A lone tryptophan, with its broad aromatic ring, sits among the loops of the binding site on the target, peptide methionine sulfoxide reductase MsrB.

Target sequence: MEKIQKSDEEWKKILTPEQYRITRKRGTEAPFTGKYNRHKEKGVYRCASCGLELFGSETKFDSGSGWPSFWAPVKPENIQTEIDNSLSMERIEARCPRCGAHLGHVFDDGPPPSGKRYCINSAALDFKKKESPRHSP

The starting design is a 75-residue minibinder that meets the target with two helices: GKKKEEKKRKALRSIRSNLFGFFDYLKDEERPPISKRERRRFFREILRNAIKKFGLSPEEAKEMRREMRRLIRKQ

Structure prediction before any mutation:
Amino acid sequence: MEKIQKSDEEWKKILTPEQYRITRKRGTEAPFTGKYNRHKEKGVYRCASCGLELFGSETKFDSGSGWPSFWAPVKPENIQTEIDNSLSMERIEARCPRCGAHLGHVFDDGPPPSGKRYCINSAALDFKKKESPRHSP
Amino acid sequence: GKKKEEKKRKALRSIRSNLFGFFDYLKDEERPPISKRERRRFFREILRNAIKKFGLSPEEAKEMRREMRRLIRKQ
Repeated sequence: MEKIQKSDEEWKKILTPEQYRITRKRGTEAPFTGKYNRHKEKGVYRCASCGLELFGSETKFDSGSGWPSFWAPVKPENIQTEIDNSLSMERIEARCPRCGAHLGHVFDDGPPPSGKRYCINSAALDFKKKESPRHSP
Repeated sequence: GKKKEEKKRKALRSIRSNLFGFFDYLKDEERPPISKRERRRFFREILRNAIKKFGLSPEEAKEMRREMRRLIRKQ
């Protein structure tokens, strides 16, 4: 996978202020406010920063957390994980391996088959709808 | 029984993970401002969704609220 490296100033020119705050400064959107929190269309969620495919709609589920939740990425190598000790509790950060964008966190309280819950900021994602054949009866 | 205790452990784990996500939001000095009323609403939403997700009884919900308050005070 070819990595993307840009300066903070370059990212500020490309990303919206909210995208920059969340993905480059490791911020978090307020719960229950993100545009993909209750989103159910079929398609692929890509990294908002670099376009790498991260999650398919088939792995999205209603977690009740207030953030979009997925039980698996499209490919294991398309999510990088790191230990996060920034609060009084150890967590596992999820990052885009191509551009280093902060995405959210990973928990072990997800559904089968993986048992994982990838809890992801909407602002870190850009959804691409899957085109379906059109049939007009 | 053991299944009831497992349900409560799962519910508390879910509340902790979501609450810590909200703590991430609150500690971000560049975040959009929120009122005390909005903060209380988000805490209520976290608990309400856990009650729904895990089918918590009124007594279990009171226990989860107490535990959530404890976690909030520790931050």

All structures and outcomes here are computed predictions, and none comes from an experiment. Each mutant is made from the best design so far and compared with it, and mutations are always in the binder.

Problem: What happens when two aromatic residues of helix 1 are replaced, with F22M and Y25I?

Solution: Predicted binding is reduced, and the starting design stays. M22 still touches the target's P31, and I25 still lies along its T28, E29 and A30. Elsewhere, the binder's F20 loses target S88, and the binder's R31 nears the like-charged target R21. Flat rings may cover the target's T28 to P31 loop better, but the two mutations cannot be judged separately.

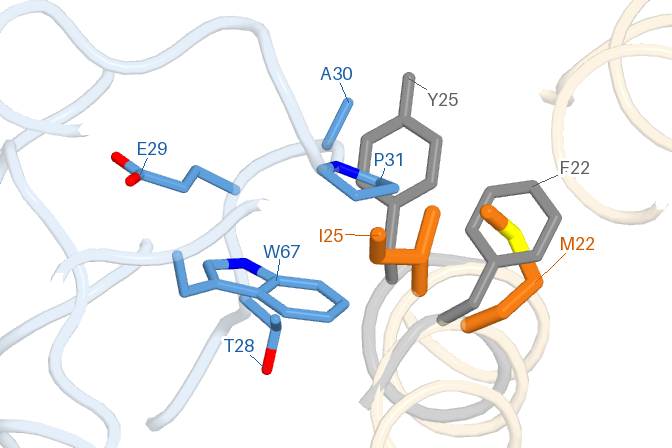
Y25I and F22M beside target T28, E29, A30 and P31, with old side chains gray, new ones orange and target residues blue. Dashes in these pictures mark polar contacts in a single prediction; some don't hold up in repeat predictions, and the text doesn't count them.

Problem: How does the design respond to D24S in helix 1 with F42K in helix 2?

Solution: Predicted binding is essentially unchanged, and neither is kept. D24 rests on the target's T28 and forms a salt bridge with its R91. Serine holds R91 through a hydrogen bond, which may be an adequate substitute. K42 keeps the phenylalanine's contact with target P31 but loses A30.

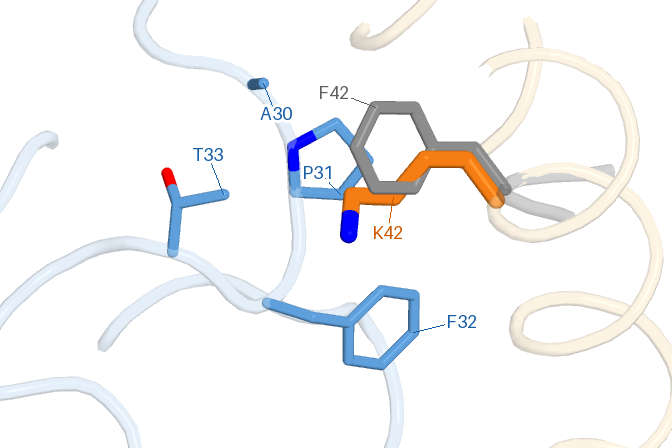
F42K with target A30, P31, F32 and T33.

Problem: What do F20H and D24I, a turn apart on helix 1, do together?

Solution: They greatly reduce predicted binding and are dropped. The mutant cannot be placed reliably on the target, so its contacts are unknown. Beforehand, F20 lies against the target's L87, S88, M89 and R91. Histidine is more polar, and isoleucine cannot replace D24's salt bridge, so either could contribute.

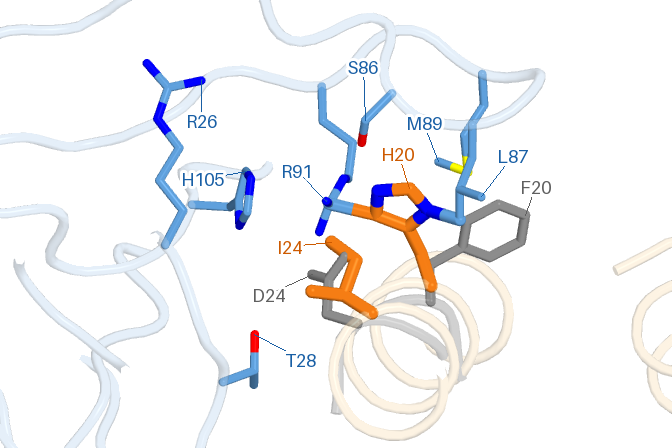
F20H and D24I among target T28, L87, M89 and R91.

Problem: How does a mutant with S17T and Y25K in helix 1 fare?

Solution: Predicted binding is sharply reduced, again without a trustworthy bound arrangement, and the pair is discarded. S17 originally touches the target's F107 and hydrogen bonds to its R117. An added methyl might crowd that spot, or lysine might poorly replace the tyrosine ring along target T28 to A30.

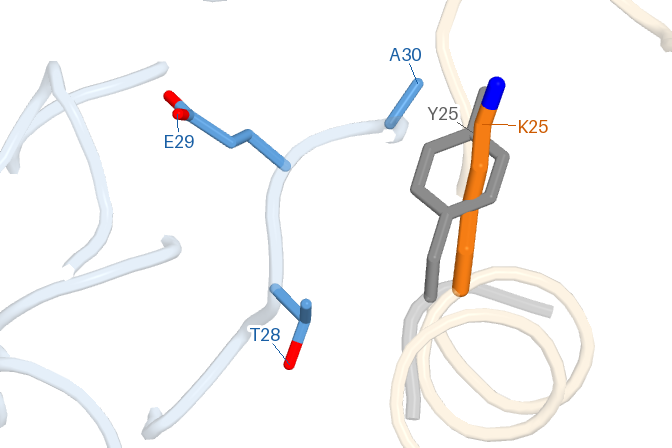
Y25K next to target T28, E29 and A30.

Problem: What follows from D24N with F42P?

Solution: A large reduction in predicted binding rules this mutant out. N24 hydrogen bonds to the target's T28 but gives up the salt bridge with R91. P42 touches target P31 and F32, yet proline lacks a backbone NH and may disturb helix 2. Either effect could be responsible.

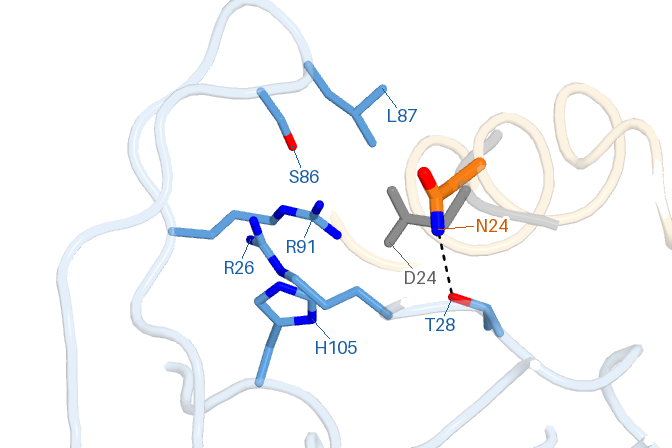
D24N near target T28, L87 and R91.

Problem: Does R13K in helix 1, with K53F in helix 2, make a difference?

Solution: Predicted binding stays about the same, so the pair is not adopted. Position 13 trades contact with the target's D109 for a salt bridge with D108. Position 53 loses its hydrogen bond to the backbone of target S63 and simply leans on that residue. The changes may cancel, or both may be minor.

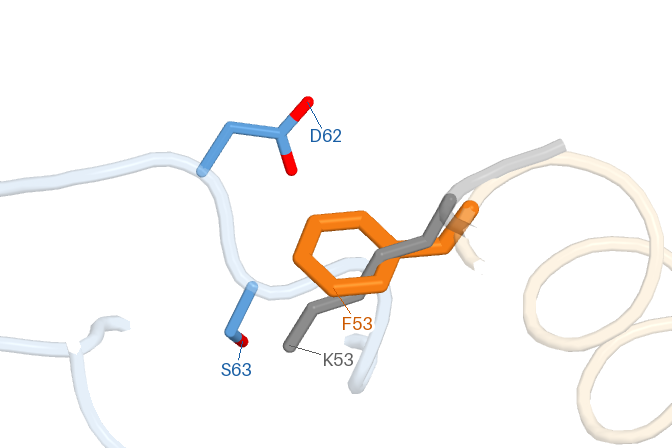
K53F beside target D62 and S63.

Problem: What does N49L, in helix 2, do alone?

Solution: It reduces predicted binding, and N49 stays. Asparagine touches the target's F32 and G64, whereas leucine reaches only F32. A polar side chain probably suits the exposed backbone around that glycine better than a branched hydrocarbon does.

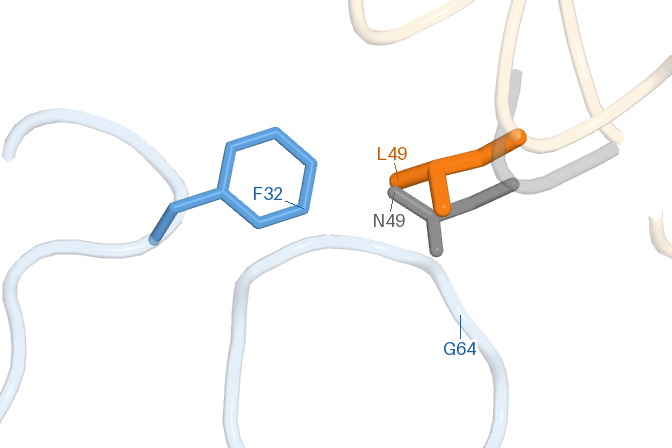
N49L with target F32 and G64.

Problem: What is the effect of N18Q in helix 1 plus R31Y in the loop between the helices?

Solution: Predicted binding is strongly reduced, and both are rejected. Q18 still touches the target's S65 but loses the asparagine's hydrogen bond to R117, while Y31 gains one to target E18. The longer amide may be poorly placed for R117, though this pair does not isolate the cause.

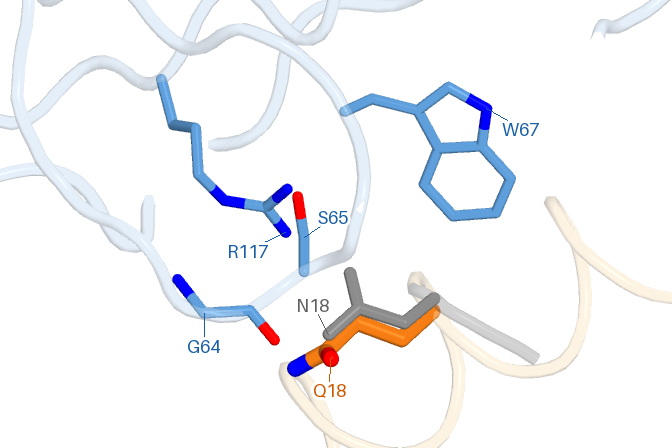
N18Q among target G64, S65, W67 and R117.

Problem: What if R13K is paired with N18D?

Solution: Predicted binding is improved, and the mutant becomes the best design so far. D18 stays against the target's S65 and turns the hydrogen bond with R117 into a salt bridge. K13 again pairs with target D108, and the binder's N49 gains a hydrogen bond to the backbone of target S63. Matching charges plausibly explains the gain.

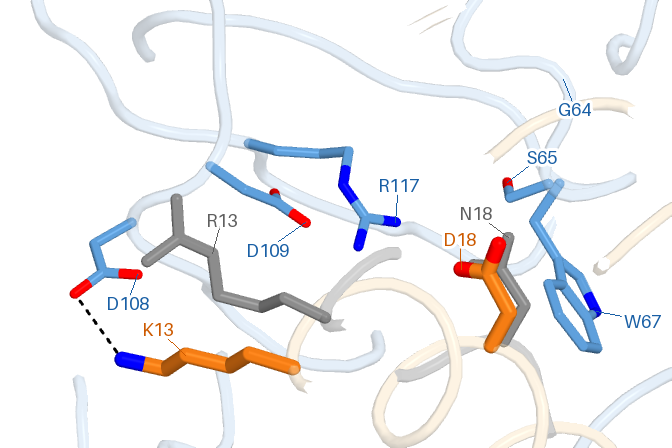
N18D and R13K with target S65, D108, D109 and R117.

Problem: With K13 and D18 in place, what comes of D24L and, in helix 2, E45D?

Solution: Predicted binding is greatly reduced, so neither is retained. L24 touches the target's L87 in place of T28 and R91, and the binder's D18 slips off target S65. D45 meets target F32 as the glutamate does. The lost salt bridge to R91 is the likelier cause, although it is not isolated.

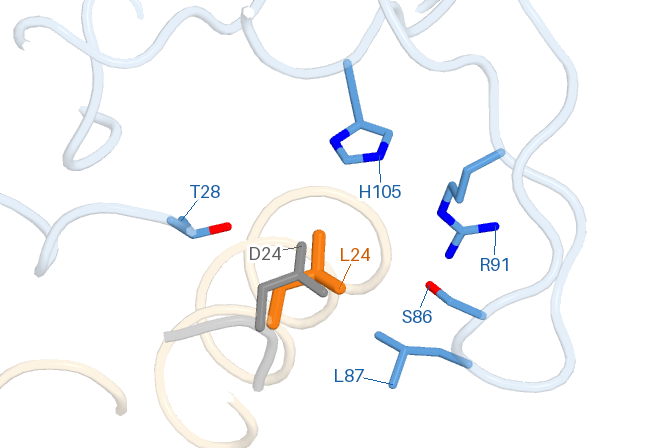
D24L near target T28, L87, R91 and H105.

Problem: How does D18Q fare by itself?

Solution: This mutation reduces predicted binding, and D18 remains. Glutamine keeps contact with the target's S65 but forms no salt bridge with R117, and the binder's N49 loses its bond to target S63. Both mutants carrying Q18 lose R117, which suggests that a short, acidic side chain suits this position.

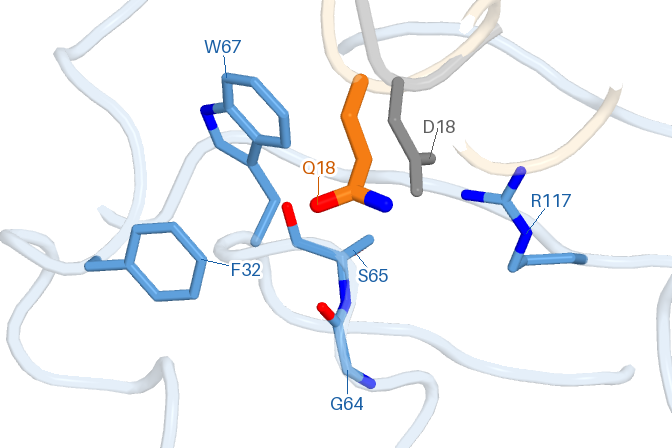
D18Q beside target S65, W67 and R117.

Problem: What does F22L change?

Solution: Predicted binding is about the same, and F22 is kept. Leucine sits on the target's P31 as phenylalanine does, so this nonpolar contact does not appear to require a ring.

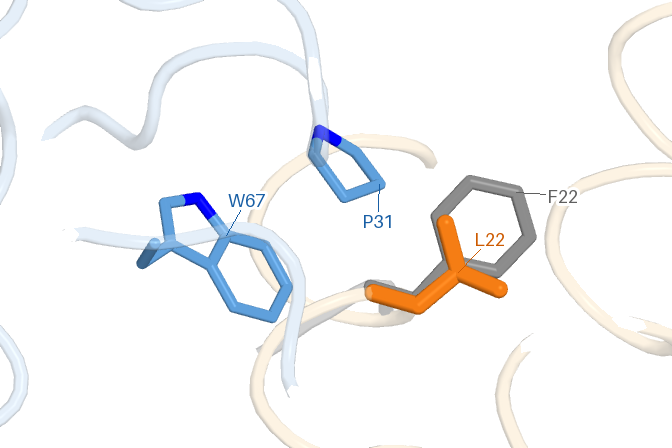
F22L with target P31 and W67.

Problem: What about the single mutation D24Y?

Solution: Predicted binding is severely reduced, and D24 stays. No dependable placement emerges, so there are no new contacts to inspect. Tyrosine removes the charge that pairs with the target's R91 and may be too bulky for the space beside its T28.

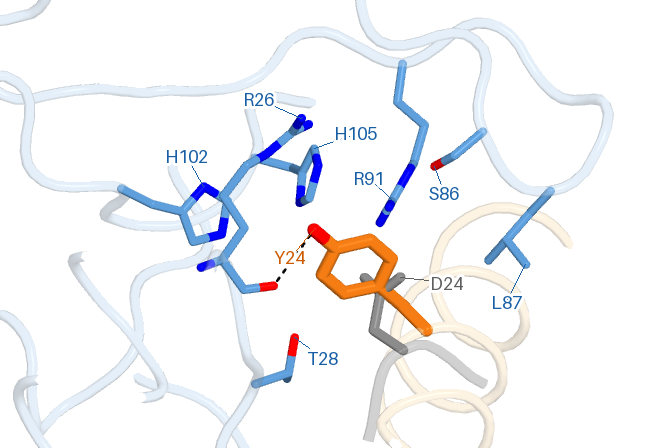
D24Y among target T28, L87, R91 and H105.

Problem: What happens when G21T adds a side chain to helix 1?

Solution: Predicted binding is greatly improved, and T21 is carried forward. Glycine only grazes the target's T28, W67 and R91, whereas threonine rests on the tryptophan, W67, probably filling a gap. The binder's S14 also gains a hydrogen bond to target D109, and its F20 backbone gains one to target R91, although its E45 leaves target F32.

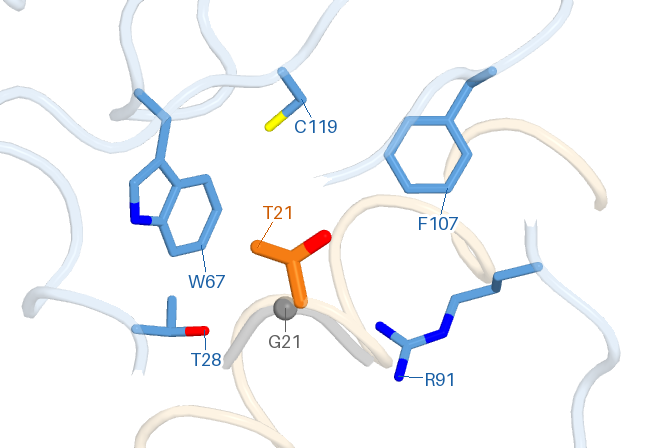
G21T with target T28, W67, R91, F107 and C119.

Problem: How do F20M and N49S affect the best design so far?

Solution: They leave predicted binding roughly unchanged and are not kept. Methionine, also nonpolar, covers the target's L87, M89 and R91, though contact with S88 and the backbone bond to R91 are lost. Serine reproduces the asparagine's hydrogen bond to the backbone of target S63 and its contact with G64.

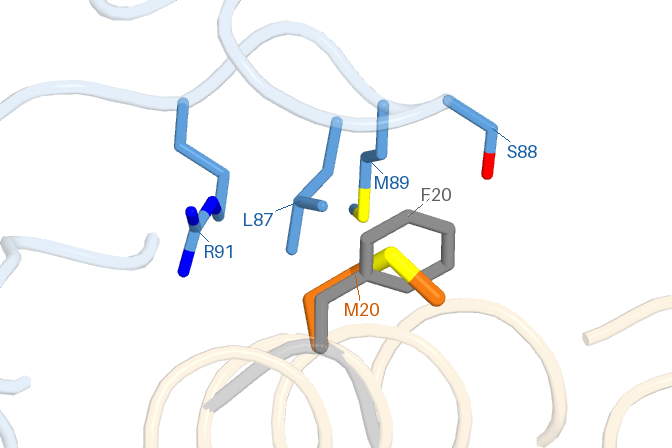
F20M against target L87, S88, M89 and R91.

Problem: What results from I15L in helix 1 with R31A in the loop?

Solution: Predicted binding is improved, and both join the best design so far. Their own contacts do not explain why: position 15 has no stable target partner, and position 31 only brushes the target's R21 before and after. Removing a positive charge near that arginine may help, as may leucine's preference for helices. Elsewhere, the binder's P32, F42 and E45 gain contact with target E18, T33 and F32, respectively, while hydrogen bonds to target R91 and S63 are lost.

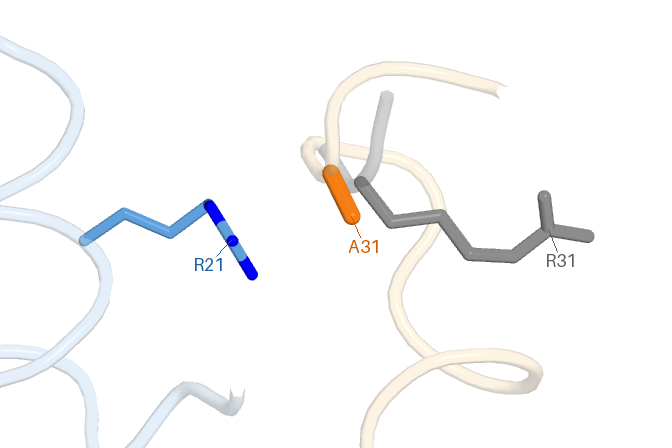
R31A near target R21.

Problem: What happens with K13R and F20A together?

Solution: There is little change in predicted binding, and the pair is set aside. Arginine preserves the salt bridge with the target's D108. Alanine gives up target L87, S88 and M89 and touches R91 instead, so the large ring at position 20 seems dispensable in this setting.

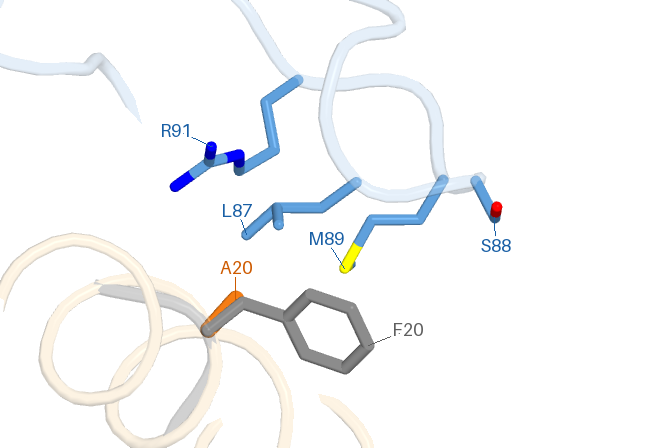
F20A beside target L87, S88, M89 and R91.

Problem: How does the mutant carrying F22V and F42L compare?

Solution: Its predicted binding is reduced, and both phenylalanines stay. V22 shifts from the target's P31 to W67, while L42 keeps P31 but loses F32 and T33. The binder's I46 also loses target F32. Shrinking both side chains probably leaves this loop less well covered.

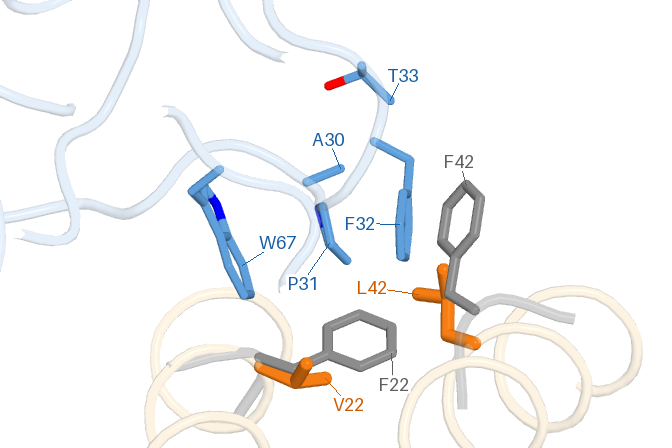
F42L and F22V with target P31, F32, T33 and W67.

Problem: What do the loop mutation E30D and the helix 2 mutation N49S do?

Solution: Predicted binding is practically unchanged, and neither is adopted. D30 maintains the glutamate's salt bridge with the target's K25. S49 keeps the hydrogen bond to the backbone of target G64 and adds one to that of S63, so the shorter side chains appear to do similar jobs.

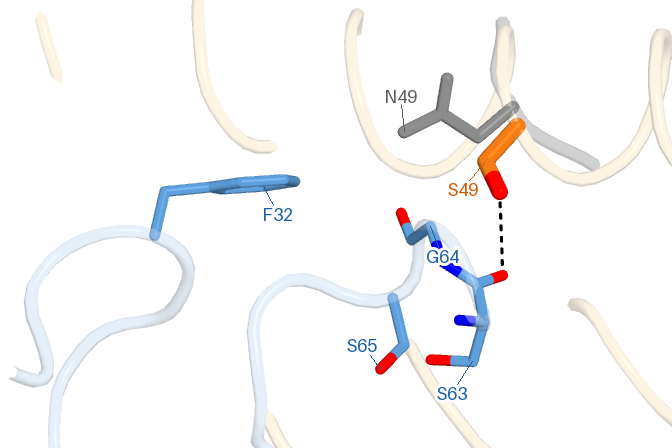
N49S near target F32, S63, G64 and S65.

The best design overall carries R13K, I15L, N18D, G21T and R31A: GKKKEEKKRKALKSLRSDLFTFFDYLKDEEAPPISKRERRRFFREILRNAIKKFGLSPEEAKEMRREMRRLIRKQ

Its predicted binding is greatly improved over the start, and its interface is modelled with confidence.

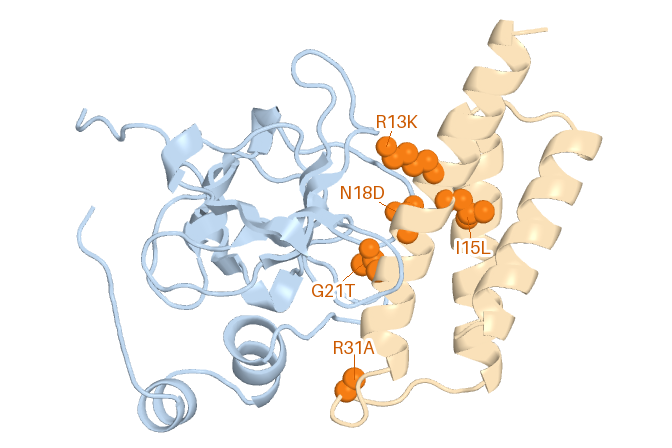
The final complex, with the target pale blue, the binder pale orange and side chains that differ from the start as orange spheres.

Against this target, the predictions favor a binder whose first helix reaches the tryptophan and pairs with the site's arginines. Threonine at position 21, resting on target W67, gives the clearest single gain. Aspartates at 18 and 24 flank it and pair with target R117 and R91. Serine is tolerated at 24 in a mutant where it still bonds to R91. Either lysine or arginine at 13 can pair with target D108.

Around this core, the predictions favor broad side chains over the target's T28 to T33 loop, supplied by the binder's F22, Y25 and F42, although leucine serves at 22 and one paired mutant tolerates lysine at 42. They also favor a small polar residue at 49 facing the target's backbone, and L15 with A31 as a pair. Position 20 accepts nonpolar side chains of several sizes.

The changes to avoid are those that lose the polar link from 24 to target R91, glutamine at 18, leucine at 49, and replacing the ring at 22 together with the one at 25 or 42. Proline at 42, histidine at 20, threonine at 17 and lysine at 25 are also suspect, though each appears only alongside another mutation.